Student: The target is a GIY-YIG nuclease family protein from Anaerolineaceae, or possibly one domain of it: MKLDLFPSTGGSYILVLRLTNAVEILVGKSGRIPFPAGVYFYCGSALGSGGLRGRLKHHFKPRTSPHWHIDYLRPHSEIVEVVFSQGDERWECWWTQFLLRQPTAFIPAGGFGATDCRNDCPAHLIGFSETQIPKILRNFTLAWNCQRLPME

The starting design is a 73-residue minibinder: LARAIAEAQKEAEKLEKRPGSEKLKERVEKALEKVEEAYTGDKDLGIELASLFKDMINQGDGKAIKKMLKNLQ

Where does it sit on the target?

Tutor: On a mostly helical surface, where the target's W91, W94, F98, L142 and W144 lie among polar residues such as E89, R101 and N139. Every structure and outcome here comes from computed prediction rather than measurement.

Student: Call the best design so far the incumbent. Binder M68, in helix 4, rests against target W144. By your estimate, does M to N at position 68 strengthen, weaken or preserve binding?

Tutor: It greatly weakens predicted binding, and the mutant has no reliable pose. Short, polar asparagine probably cannot cover the tryptophan ring as methionine does.

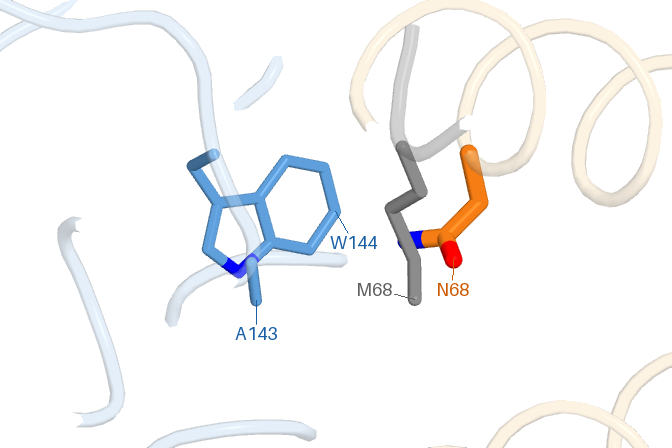
M to N at position 68 near target A143 and W144, with the old side chain gray, the new one orange and target residues blue. Dashes in these pictures mark polar contacts in a single prediction; the discussion ignores those that don't recur across predictions.

Student: Would M to E at position 68, with K to F at position 70, be preferred over the incumbent? Unlike M68, binder K70 has no consistent target partner.

Tutor: No, the incumbent is predicted to bind far better, and the mutant cannot be placed with confidence. The substitutions are not separated, but losing methionine beside target W144 is again a plausible cause.

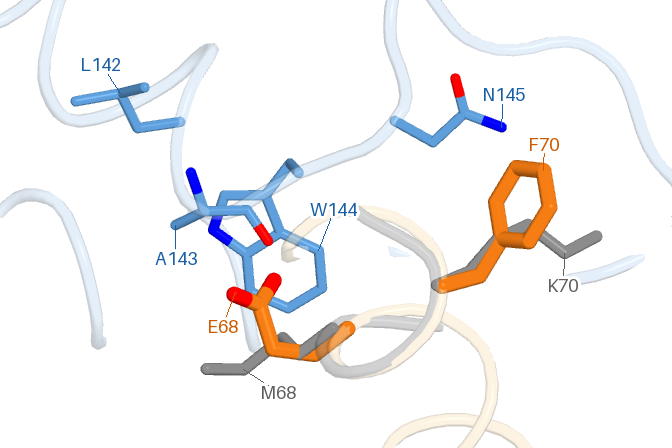
M to E at position 68 and K to F at position 70, near target L142, A143, W144 and N145.

Student: Binder L45 touches target F98, N139 and L142, while binder K67 hydrogen-bonds to target S85 and lies against W91 and W144. Is L to N at position 45, with K to I at position 67, deleterious?

Tutor: Yes, severely so in the prediction, which yields no dependable pose. Lost leucine packing or a lost lysine hydrogen bond could each contribute.

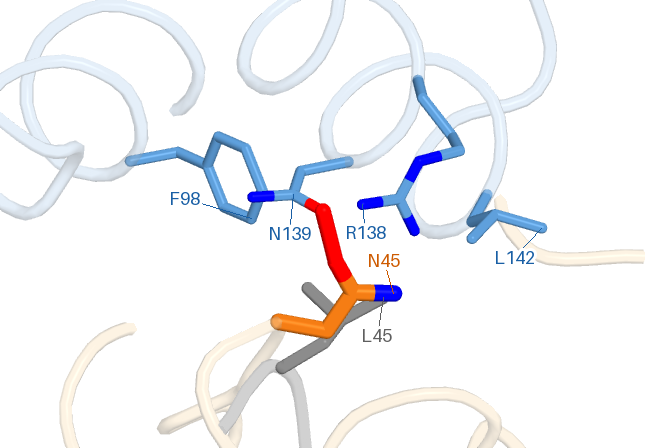
L to N at position 45, near target F98, R138, N139 and L142.

Student: Binder E36, in helix 2, makes no lasting target contact. Does E to F at position 36 push affinity up or down?

Tutor: Far up, as modelled, and this mutant becomes the incumbent. F36 packs against target A143, and the binder shifts. Its Y39 and T40 reach target L142, its E48 trades a hydrogen bond with target Q102 for a salt bridge with K135, and its L45 loses its packing against target F98 and L142. A nonpolar ring in place of a charge seems to draw helix 2 into the interface.

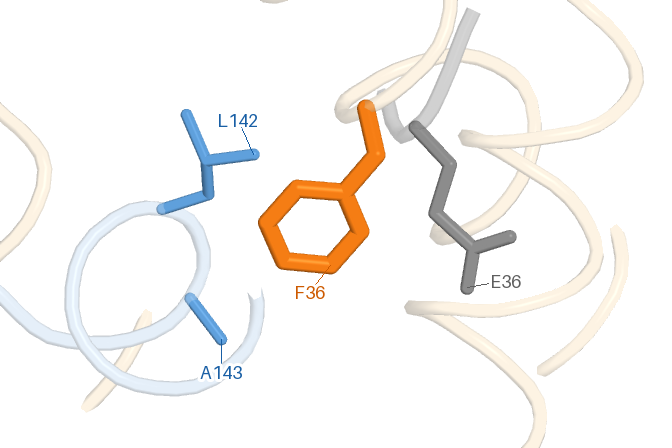
E to F at position 36, near target L142 and A143.

Student: Imagine changing only that ring on target A143, with F to W at position 36. How would affinity compare?

Tutor: Predicted affinity is comparable, so F36 stays. Tryptophan meets the same alanine, suggesting that phenylalanine already covers this small patch.

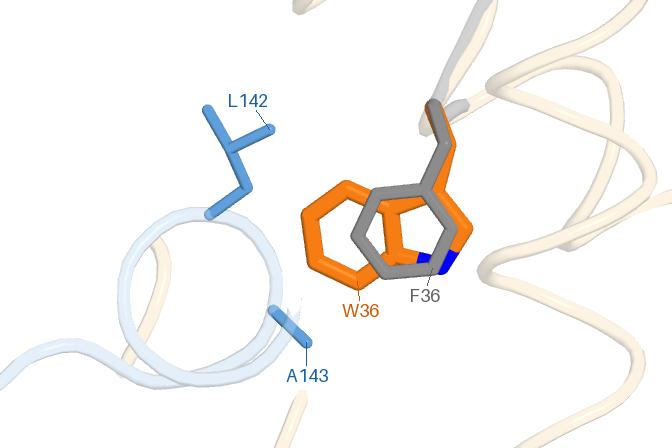
F to W at position 36, near target L142 and A143.

Student: Binder F53, in helix 3, sits against target F98, A143 and W144. What is your estimate for F to I at position 53?

Tutor: Much weaker binding, by this prediction. Of those partners, isoleucine keeps only F98. Binder E48 also loses its hydrogen bond to target N139, and binder K54 and D55 stop packing against target R101. The smaller, branched side chain probably cannot span the hydrophobic patch.

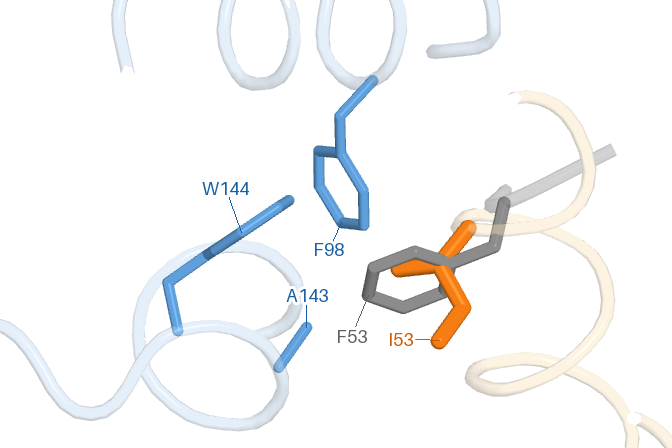
F to I at position 53, near target F98, A143 and W144.

Student: Binder Q59 touches target W94 and hydrogen-bonds to Q97, while binder N71 has a backbone hydrogen bond with target N145. Would Q to N at position 59, with N to Q at position 71, be preferred?

Tutor: Yes, it is predicted to bind better, and both substitutions carry forward. N59 only grazes target Q97, but Q71 packs against target W144 and N145 and hydrogen-bonds to the backbone of A143 and N145. Elsewhere, binder M56 gains target F98, and binder S51 and D61 gain hydrogen bonds to target R101 and W94, respectively. Glutamine's longer reach may help, though neither substitution can be credited alone.

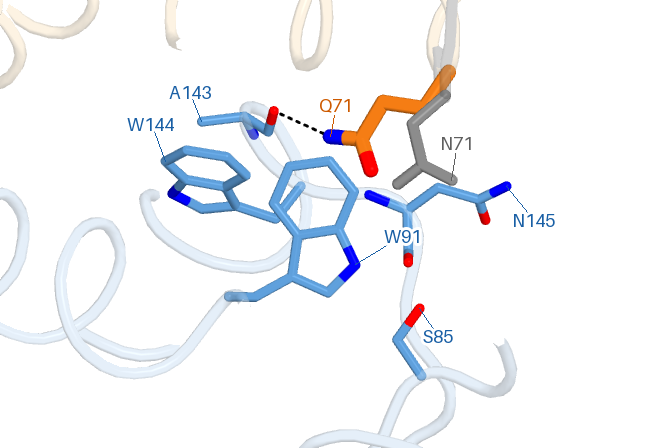
N to Q at position 71, near target W91, A143, W144 and N145.

Student: Binder L52, in helix 3, contacts target F98, R101, Q102 and N139. Is L to G at position 52 deleterious?

Tutor: No, it is predicted to be advantageous, and this is the new incumbent. Glycine merely brushes target Q97, F98, R101 and Q102. Binder K63 gains target W94, but binder S51 loses its bond to target R101, and binder Q71 loses target A143 and W144. These contacts do not explain the gain; perhaps leucine crowds the interface.

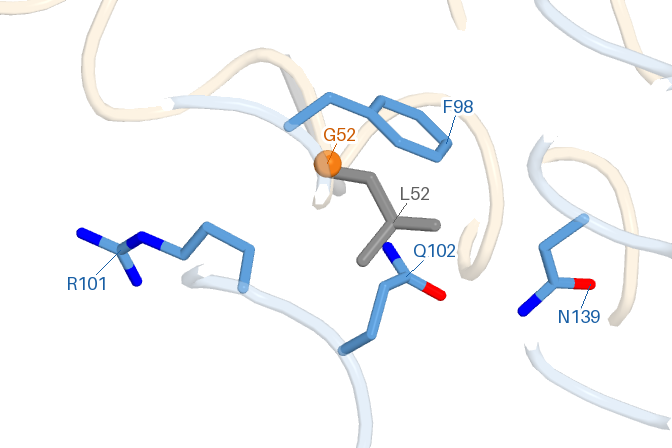
L to G at position 52, near target F98, R101, Q102 and N139.

Student: Binder M56 lies among target W94, Q97, F98 and W144. With only M to F at position 56, how would affinity compare?

Tutor: Computed affinity is lower, so methionine stays. Phenylalanine keeps W94 and Q97 but misses F98 and W144, and binder D61 loses its hydrogen bond to target W94 as other contacts rearrange. A flexible chain probably fits between these aromatics better than a rigid ring.

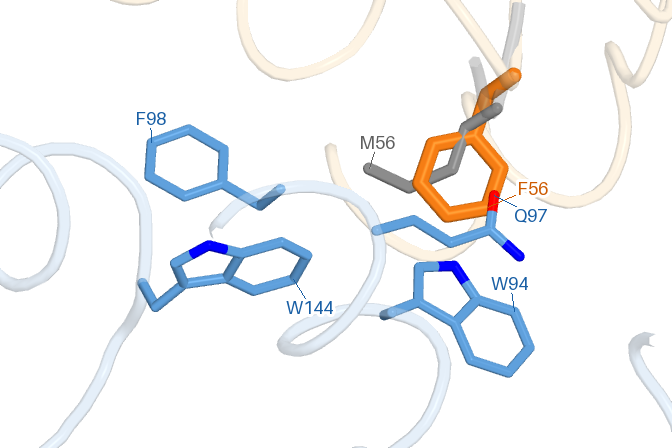
M to F at position 56, near target W94, Q97, F98 and W144.

Student: Binder Y39, in helix 2, leans on target L142. Does Y to K at position 39 strengthen, weaken or preserve binding?

Tutor: It preserves it, by this prediction, and the incumbent keeps Y39. Lysine also reaches L142, so its hydrocarbon stem can apparently stand in for the ring.

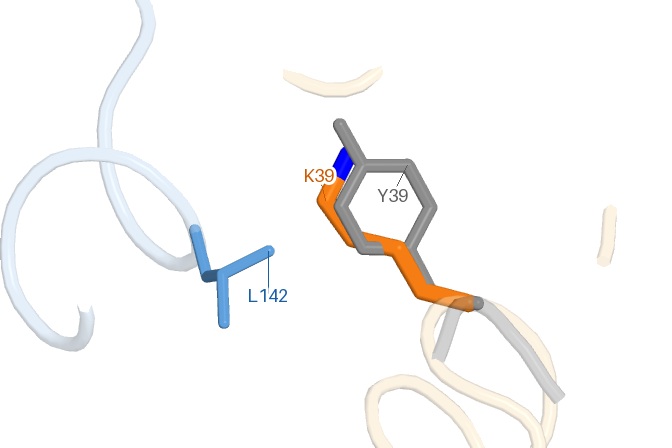
Y to K at position 39, near target L142.

Student: Binder L45 now only skims target R138, N139 and L142. Would L to I at position 45 be preferred?

Tutor: No, neither is predicted to bind better, so leucine remains. Isoleucine lightly touches R138 and L142. Exchanging similar side chains at so marginal a contact probably changes little.

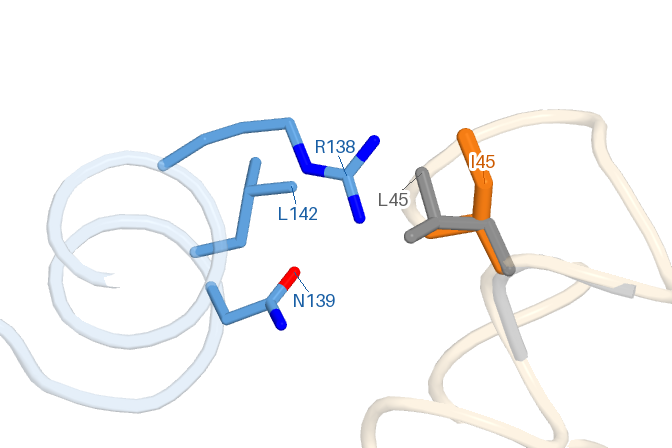
L to I at position 45, near target R138, N139 and L142.

Student: Binder F36 rests on target A143, and binder E48 forms salt bridges with target K135 and R138 and a hydrogen bond with N139. Is F to Y at position 36, with E to P at position 48, deleterious?

Tutor: Yes, predicted binding is far worse, with no trustworthy pose. Proline removes the charge and may distort helix 3, making it the likelier cause, but tyrosine is not tested alone.

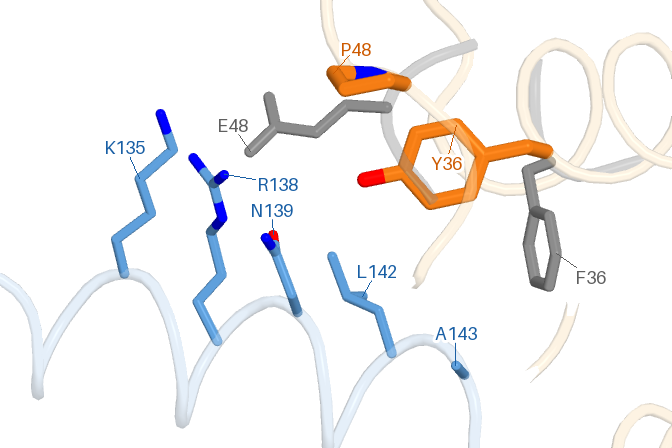
F to Y at position 36 and E to P at position 48, near target K135, R138, N139 and A143.

Student: Binder Y39 touches target L142, and binder L49 touches target N139 and L142. Which way does Y to W at position 39, with L to F at position 49, push affinity?

Tutor: Sharply down in the prediction, and the binder's placement is uncertain. Two enlarged side chains may overcrowd the space around L142, although either could be responsible.

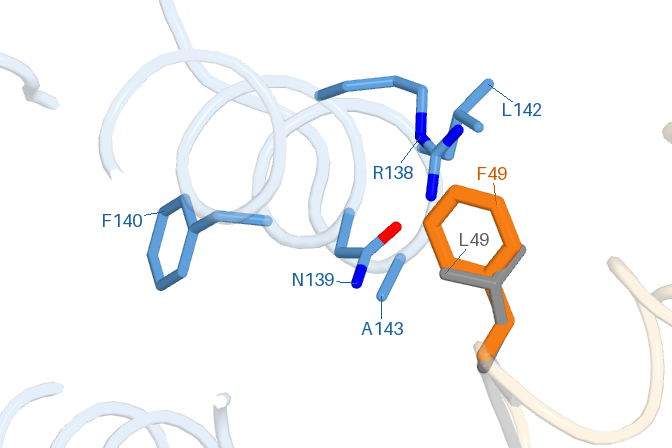
L to F at position 49, near target R138, N139, L142 and A143.

Student: Binder K67, in helix 4, lies along target E89, W91 and W94, forming a salt bridge with E89. Imagine a mutant with only K to H at position 67. How would affinity compare?

Tutor: It is roughly unchanged in the prediction, so K67 stays. Histidine keeps the same partners without the salt bridge, suggesting that packing matters more here than the charge pair.

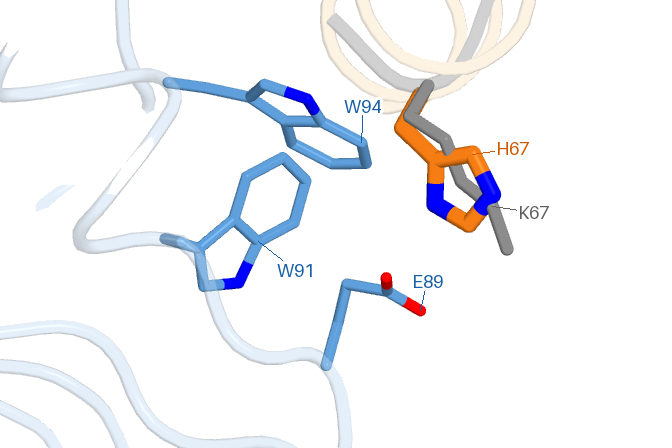
K to H at position 67, near target E89, W91 and W94.

Student: Binder T40 presses on target L142, which binder L72 scarcely reaches from helix 4. Does T to N at position 40, with L to M at position 72, strengthen, weaken or preserve binding?

Tutor: It is expected to weaken binding greatly, and no convincing pose emerges. Threonine's methyl group may matter against L142, or L72 may support the binder's fold; the pair leaves this unresolved.

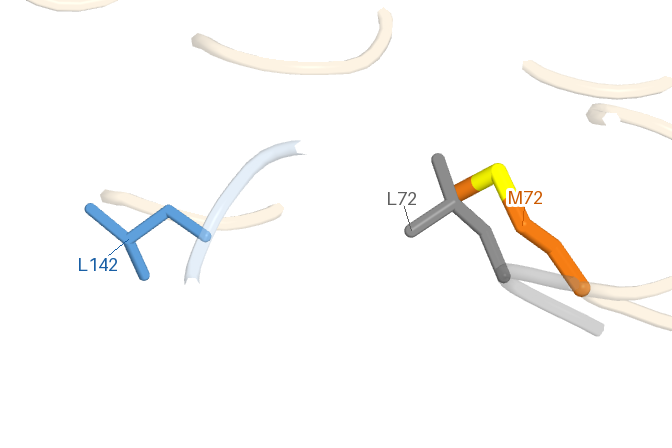
L to M at position 72, near target L142.

Student: Binder F53 contacts target F98, A143 and W144, and binder D61, in a loop, hydrogen-bonds to target W94. Would F to Y at position 53, with D to M at position 61, be preferred?

Tutor: No, the incumbent is predicted to bind far better. Y53 keeps those partners and adds a hydrogen bond to the backbone of A143, while M61 packs against W94 without a hydrogen bond. Binder M56 loses target F98, and binder K63 and K67 lose target W94. Either substitution might disturb the surrounding fit.

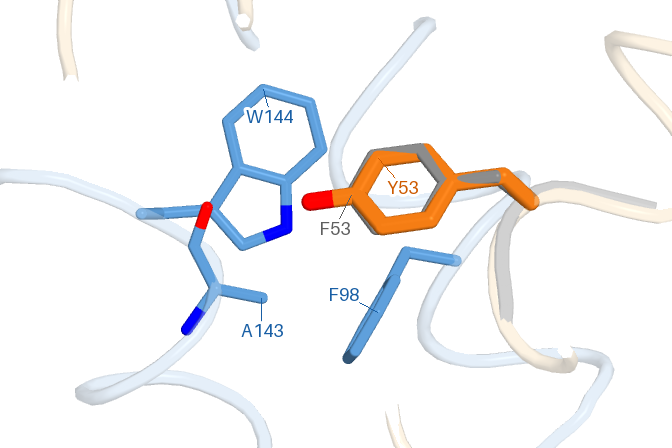
F to Y at position 53, near target F98, A143 and W144.

Student: Which design is best overall?

Tutor: The one carrying E to F at position 36, L to G at position 52, Q to N at position 59 and N to Q at position 71. It has a confidently modelled interface and is predicted to bind far better than the start: LARAIAEAQKEAEKLEKRPGSEKLKERVEKALEKVFEAYTGDKDLGIELASGFKDMINNGDGKAIKKMLKQLQ

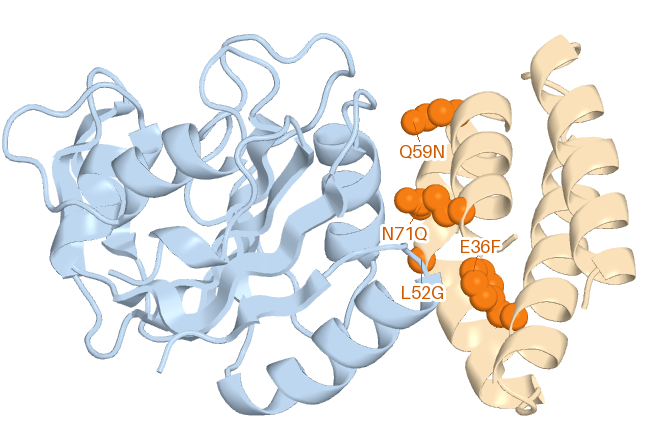
The final complex, with the target pale blue, the binder pale orange and side chains that differ from the start as orange spheres.

Student: What does this target want from a binder?

Tutor: The predictions favor well-fitted nonpolar side chains: phenylalanine or tryptophan at 36 against target A143, phenylalanine at 53 across target F98, A143 and W144, and methionines at 56 and 68 beside the target's aromatics. Binder Y39, T40 and L49 surround target L142. Among polar contacts, binder E48 pairs with target K135 and R138 and binder D55 with target R101, while binder D61 and Q71 hydrogen-bond to target W94 and N145, respectively.

They also favor glycine over leucine at 52, and tolerate lysine at 39, isoleucine at 45 and histidine at 67. They argue against a polar residue at 68, isoleucine at 53 and phenylalanine at 56 and, less certainly because these come from paired substitutions, against proline in helix 3 or extra bulk around target L142.